Designing a minibinder against mitochondrial 54S ribosomal protein L3

The target was the mitochondrial 54S ribosomal protein L3 from Kickxellaceae.

Target sequence: MFTSRSIQYAGSLAAPISRRVGYLGGLRLMATESHAPIKSRSKAAAAGPTTYSALIARLDLKFEDPKTMEQVCTHKSYEQGRLACNDRMQWVGKRVLNLFVGEHLAAKYPNLSVEMLQDLQHAYFGLSSLAEVGRHFGMQPALRWESVVKEAPEVGLTKVLGKSVQALVGAVYQEQGALAAKDFVHKHILGTRALDVESIMQIKNPKLMLVALTKEKGLPRPVARILKETGRFTSSPVFVIGVFCGAKMIGMGFGSSLKMGEYRASKDALIKHYAKEIKDFNFPTIGEGEEADVTFFPPKYQDSAARA

Starting minibinder: MKKGFLKNPSLRKEYEKNLKAFRAVQKKLGRKLTKEEIKYMLGLDPDEDDIDSLAMAETAYEQLQAE

Computed backbone of the complex, before any changes:
């Protein structure tokens, strides 16, 4: 009989359960009163070797042993941590995934600020988004994990599933190498999701951002002008605002107030001119079996010198 | 702490479910949860850096303290 995995060895009846990290989580007081944690038992009992072999085949992976996929799907909470879990795989996989995603976004959107790149990375590669990827892979029924919340056993599922996707990337990296991990990320994580920069990016102060970008590019300070208005002093005014850089209108927006119209016009300008994607680009992580003359920046899209 | 996750319908739905669960645990314990207990229940590691997960934990803590 034991209440803690890491301390339960001969001669210690209830080894002060407290000396483990459980003290850090106050919930130890709840667990001490009842050690029977809430379990997602039906999920764990349904996952056998055939399930993991099917996942390997579905994802076109080269894991020869289905136990690799089993470990990818095993959270440290399962059976009190007695089984090999995905913690190290997830740690490595998060860093590998962030590298390939980061270089992809930076190359694809060379004119986005770091803040905007971080917004994109968060939106596509946060645990919630990776959990959606994991559901599309069919990984959710194969998960082995236990919620600590008896009353709601689904609490924590999104995080566990998202971390299992990270662990999968880590396992591919460690078993098949960096090129295989890059191909996996591009095929299954980057290539299966359309980036909708406008709908995902949360631009809090588009006017300030637009001013900074135009200054960086040596362009005139953007100026907002009213293009059209109706019902200005009524309960339902409509303003059409254009944002100009010199004589050129670079964005347009509609609003029930001048402030909202300018906000939308500035956002329109940012999306049109500064979130432009590049389709022909190379990555610094291209392996030796690929192009040896890789540049980080995609020059063909930006080459204005040969324009005639 | 930023509350932008509430604009995402899926994250908002997850937050509402978590909050309901935390209320039930508080009722059973007879006291309010600490921030660290909420983080632990959400499965957050001590060094967690996922922005929405941290924001969800902080927002839940603030809501439950106000109740």
């Amino acid at each position: 009989m034991f209440t803690s995995r890491s301390i339960q060895y001969a001669g210690s009846l209830a080894a002060p359960i407290s000396r483990r990290v459980g003290y850090l989580g106050g919930l130890r007081l709840m667990a001490t009163e009842s050690h029977a944690p809430i379990k997602s038992r039906s999920k764990a009992a349904a996952a056998g070797p055939t399930t993991y072999s099917a996942l390997i085949a579905r994802l076109d992976l080269k894991f020869e042993d289905p136990k690799t996929m089993e470990q990818v799907c095993t959270h440290k909470s399962y059976e009190q941590g007695r089984l090999a879990c995905n913690d190290r795989m997830q740690w490595v996989g998060k860093r590998v995934l962030n590298l390939f995603v980061g270089e992809h976004l930076a190359a694809k959107y060379p004119n986005l600020s770091v803040e905007m790149l971080q917004d994109l990375q968060h939106a596509y590669f946060g645990l919630s988004s990776l959990a959606e990827v994991g559901r599309h892979f069919g990984m959710q029924p194969a998960l082995r994990w236990e919620s600590v919340v008896k009353e709601a056993p689904e609490v924590g599922l999104t995080k566990v599933l998202g971390k299992s996707v990270q662990a999968l990337v880590g396992a591919v990296y460690q078993e098949q190498g960096a090129l295989a991990a890059k191909d996996f990320v591009h095929k299954h994580i980057l290539g299966t999701r359309a980036l909708d920069v406008e709908s995902i990016m949360q631009i809090k102060n588009p006017k300030l951002m637009l001013v900074a970008l135009t200054k960086e590019k040596g362009l005139p300070r953007p100026v907002a002008r009213i293009l059209k208005e109706t019902g200005r002093f009524t309960s339902s005014p409509v303003f059409v605002i254009g944002v100009f850089c010199g004589a050129k209108m670079i964005g347009m927006g509609f609003g029930s107030s001048l402030k909202m119209g300018e906000y939308r016009a500035s956002k329109d300008a940012l999306i049109k001119h500064y979130a432009k994607e590049i389709k022909d680009f190379n990555f610094p992580t291209i392996g030796e079996g690929e192009e040896a003359d890789v540049t980080f920046f995609p020059p063909k899209y930006q080459d204005s010198a040969a324009r005639a | 702490m930023k509350k932008g996750f509430l604009k995402n319908p899926s994250l908002r739905k997850e937050y509402e479910k978590n909050l309901k669960a935390f209320r039930a645990v508080q009722k059973k314990l007879g006291r309010k949860l600490t921030k660290e207990e909420i983080k632990y229940m959400l499965g957050l590691d001590p060094d967690e850096d996922d922005i929405d997960s941290l924001a969800m934990a902080e927002t839940a803590y603030e809501q439950l303290q106000a109740e």

Every structure and outcome here was predicted by computation, and none was measured in an experiment.

1. The first swap was A21T, in the binder's first helix, where alanine grazed target V149, A152 and V155. It was predicted to impair binding, so the starting design remained the template, the best design so far on which each round built. The variant could not be placed confidently on the target. Threonine's branched side chain may have suited the helix less well.

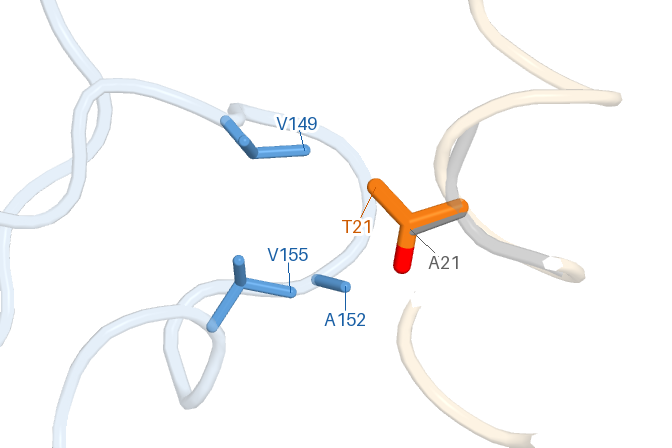
A21T laid onto the earlier pose near target V149, A152 and V155, with the old side chain gray, the new one orange and target residues blue. Throughout, dashed lines are the polar contacts of just the one model drawn; a bond that most other predictions lack is treated as absent in the text.

2. Next came L42Y, in the second helix, at a leucine that brushed target V155, G156 and K159. The modelled interaction got weaker. No reliable pose emerged, perhaps because the longer, rigid tyrosine did not fit the leucine's space.

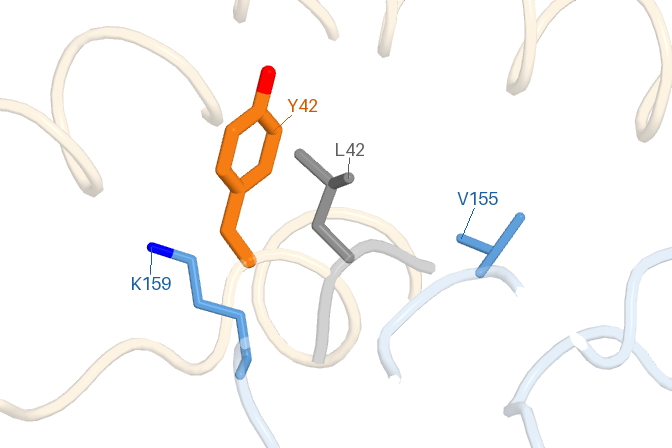
L42Y beside target V155 and K159.

3. In the same helix, E37D shortened a glutamate that had no lasting contact with the target. This design scored above the template and replaced it. The binder shifted, but aspartate found no steady partner either, so the contacts did not explain the gain.

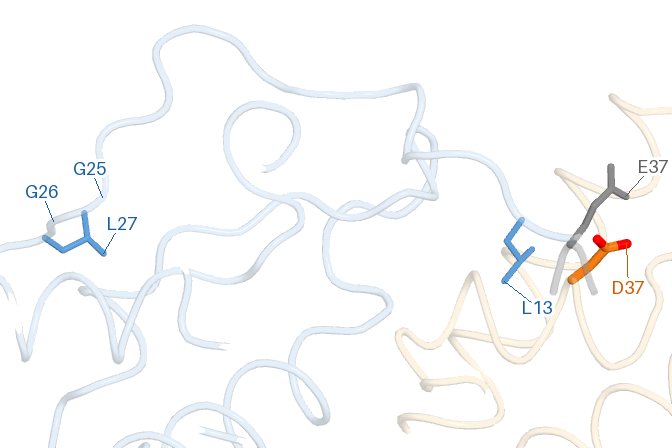
E37D with target L13, G25, G26 and L27.

4. This round paired L11T in the first helix with D50G in the loop before the third. The leucine had lightly touched target S128, while the aspartate had rested on target L127 and hydrogen-bonded to its backbone. Together, the swaps were predicted to impair binding severely. The complex became uncertain. Glycine has no side chain to make that hydrogen bond, a plausible cause, though neither swap was tested alone.

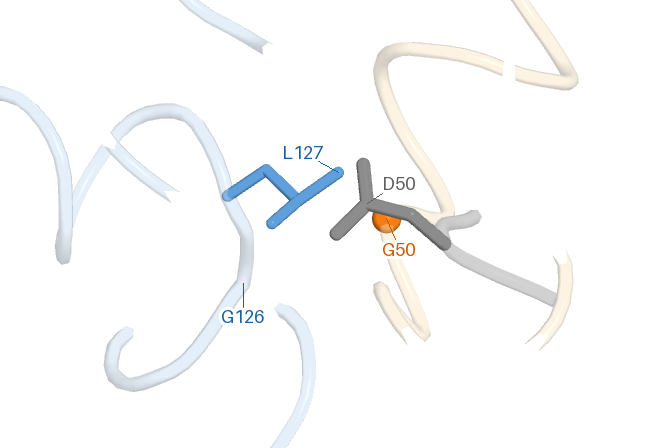
D50G laid onto the earlier pose, beside target G126 and L127.

5. In that loop, D49W replaced an aspartate that formed a salt bridge with target K94. The variant scored far below the template. It had no dependable placement, probably because tryptophan added bulk while removing the charge that paired with the lysine.

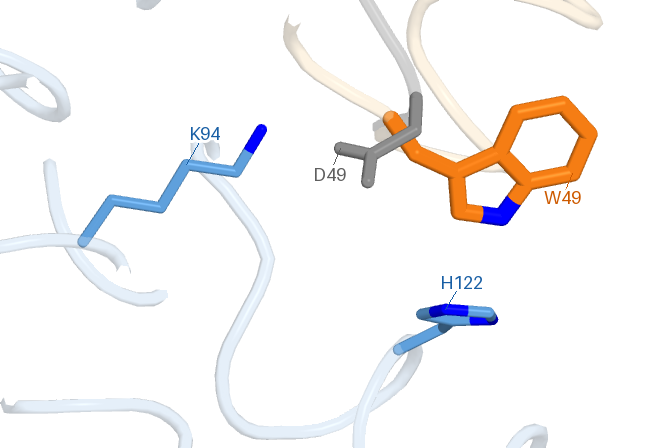
D49W laid onto the earlier pose, near target K94 and H122.

6. N18M and M41N came together. In the first helix, the asparagine had lain against target V155; in the second, the methionine had covered target V148 and V149. The modelled interaction got much weaker, and the binder's position was unresolved. A short, polar asparagine was likely a poor partner for those valines, although N18M could also have contributed.

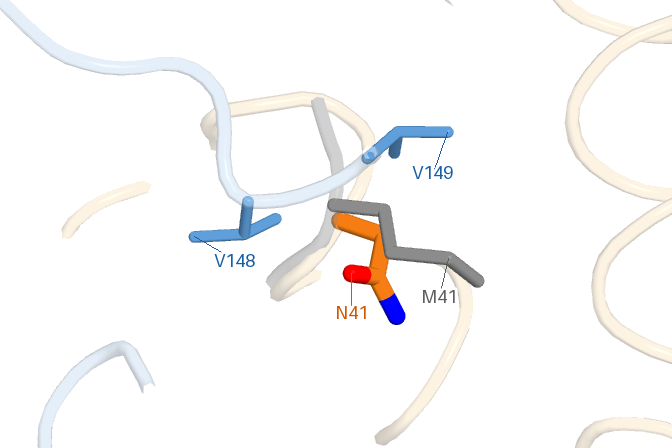
M41N laid onto the earlier pose, with target V148 and V149.

7. Back in the loop, E48N changed a glutamate that made a salt bridge with target K163. This was predicted to impair binding greatly. No trustworthy pose remained; presumably the shorter, neutral amide could not stand in for the acid.

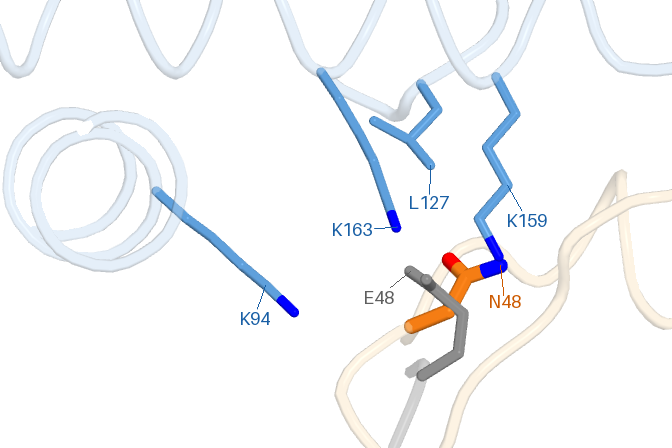
E48N amid target K94, L127, K159 and K163.

8. F22W, in the first helix, was combined with E36Q, in the second. The phenylalanine had no consistent target contact, and the glutamate just reached target L13. The pair scored below the template. In a shifted pose, binder W22 met target V155 and binder Q36 had no steady partner, while binder E14 and K28 settled against target T158 and E151, respectively. The added contacts did not explain the decline, and neither swap could be singled out.

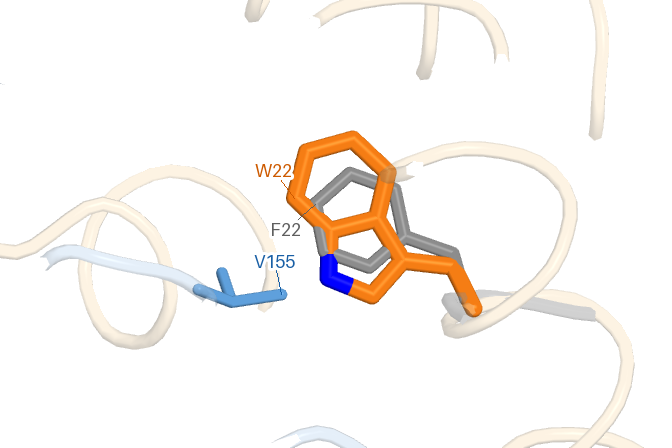
F22W beside target V155, with the old binder laid onto the new pose.

9. L44D put an acid in place of a loop leucine that leaned on target K159. The modelled interaction weakened sharply, leaving no convincing pose. Lysine has a hydrocarbon stem as well as a charged tip, and nonpolar packing against that stem may have mattered more here than an opposite charge.

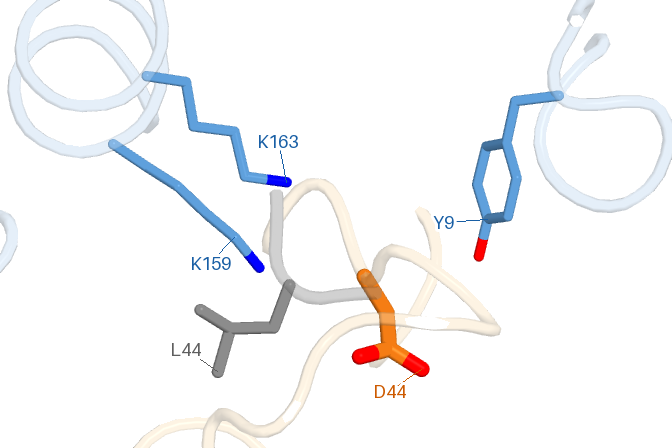
L44D with target Y9, K159 and K163.

10. K17F in the first helix accompanied I51P at the start of the third. The lysine had skimmed target E154, and the isoleucine had sat against target H122. The combination was predicted to improve binding and became the template. As the pose shifted, binder F17 packed against target E154 and V155, P51 kept the contact with target H122, and binder E14 reached target T158. The ring may have covered the target loop better, and proline is often tolerated where a helix begins, but their contributions were not separated.

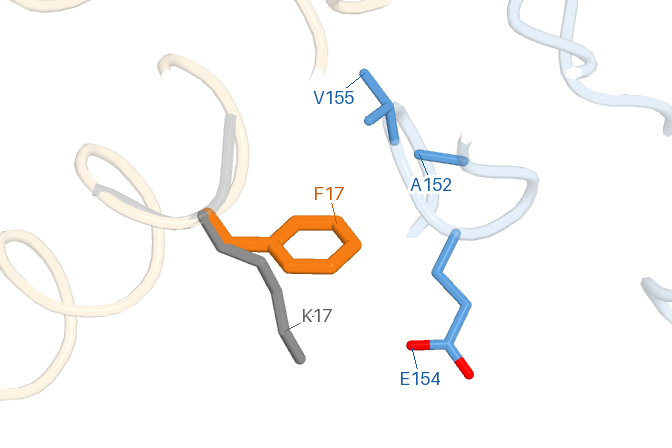
K17F near target A152, E154 and V155, with the old binder laid onto the new pose.

11. G43M added a side chain just after the second helix, where the glycine's backbone hydrogen-bonded to target K163. The modelled interaction got much stronger, making this the new template. Methionine kept that bond and nestled against target W145, S147, G156 and V160. The binder also moved, bringing its F22 onto target V155 and its D45 near the like-charged target D87. The flexible, nonpolar side chain probably filled a vacant hollow, outweighing any repulsion.

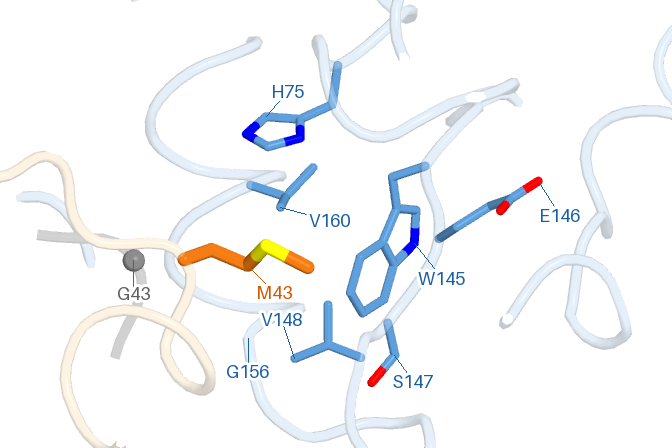
G43M among target residues including W145, S147, G156 and V160.

12. R31E reversed a charge in the loop between the first two helices, where arginine had no regular target partner. The design scored about level with the template and was not carried forward. In a shifted pose, the glutamate packed against target R20 and formed a salt bridge with it. Binder V25 and L29 also met target Y23, and binder K28 made a backbone hydrogen bond to target R19. These contacts brought no evident benefit, possibly because holding that stretch of the target in place carried a cost.

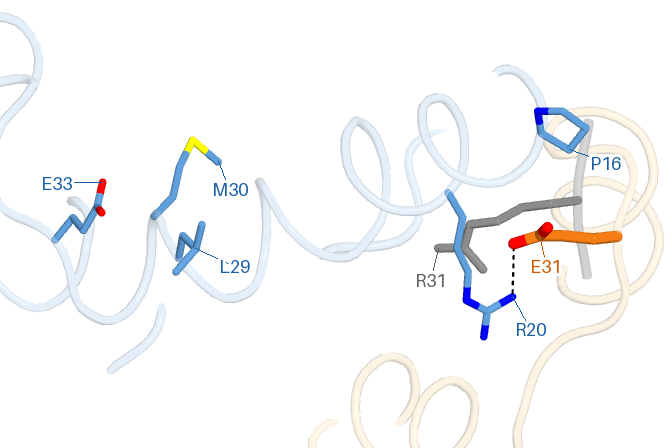
R31E with target P16, R20, L29, M30 and E33.

13. D37E restored the original glutamate where aspartate still lacked a steady target contact. The modelled interaction was essentially unchanged, and the template kept aspartate. The longer side chain now reached target L27. Read alongside round 3, this suggested that aspartate's earlier advantage depended on the rest of the design.

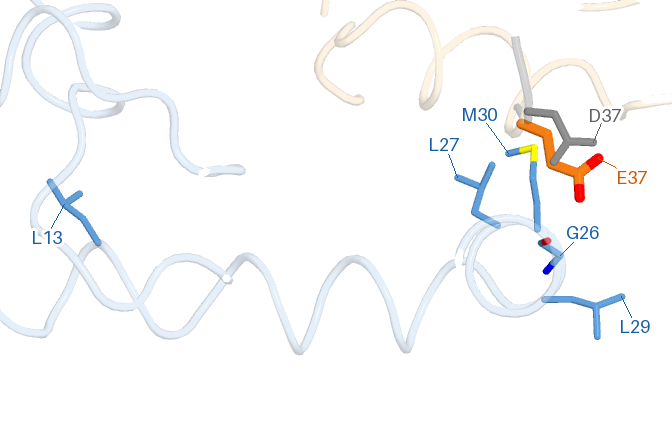
D37E with target L13, G26, L27, L29 and M30.

14. E48Y put tyrosine in place of the loop glutamate paired with target K163. The result scored far below the template. Tyrosine only grazed target K94, and the binder moved, losing its F22 contact with target V155 and its D50 hydrogen bond to target L127. Both a small and a large neutral residue had now fared badly here, pointing to the lost salt bridge as the likely cause.

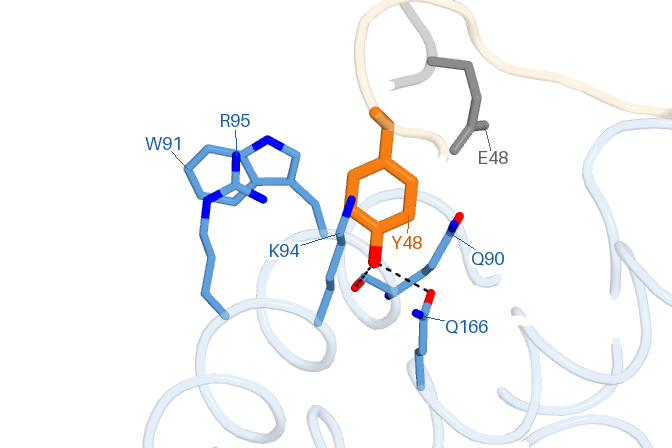
E48Y near target Q90, W91, K94, R95 and Q166, with the old binder laid onto the new pose.

The best design was the template from round 11, carrying K17F, E37D, G43M and I51P. It scored far above the starting design, and its interface was predicted with confidence.

Final minibinder: MKKGFLKNPSLRKEYEFNLKAFRAVQKKLGRKLTKEDIKYMLMLDPDEDDPDSLAMAETAYEQLQAE

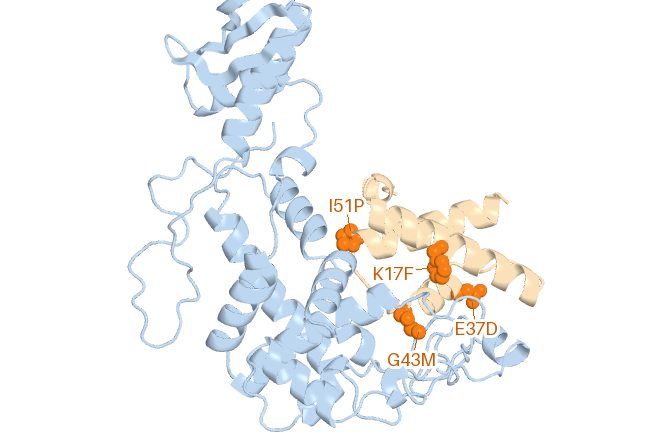
The final complex, with the target pale blue, the binder pale orange and side chains that differ from the start as orange spheres.

Above all, the predictions favored a binder loop that mixed nonpolar packing with acids facing the target's lysines. Methionine at binder position 43, against target W145, S147, G156 and V160, gave the clearest gain, and leucine suited position 44, against target K159. Binder E48 and D49 paired with target K163 and K94, respectively, while D50 hydrogen-bonded to the backbone of target L127. Binder D45 bridged target K76 and K163, although it was never varied.

Around that loop, the favored design set nonpolar side chains against the target: binder F17 and F22 on target V155, M41 on target V148 and V149, and P51 on target H122. Those positions were only changed in paired swaps, so their individual preferences remained less certain. The predictions argued against removing the loop's acids, making position 44 acidic, or placing threonine at 21 or tyrosine at 42, and they did not reward the extra contacts made from positions 31 and 37.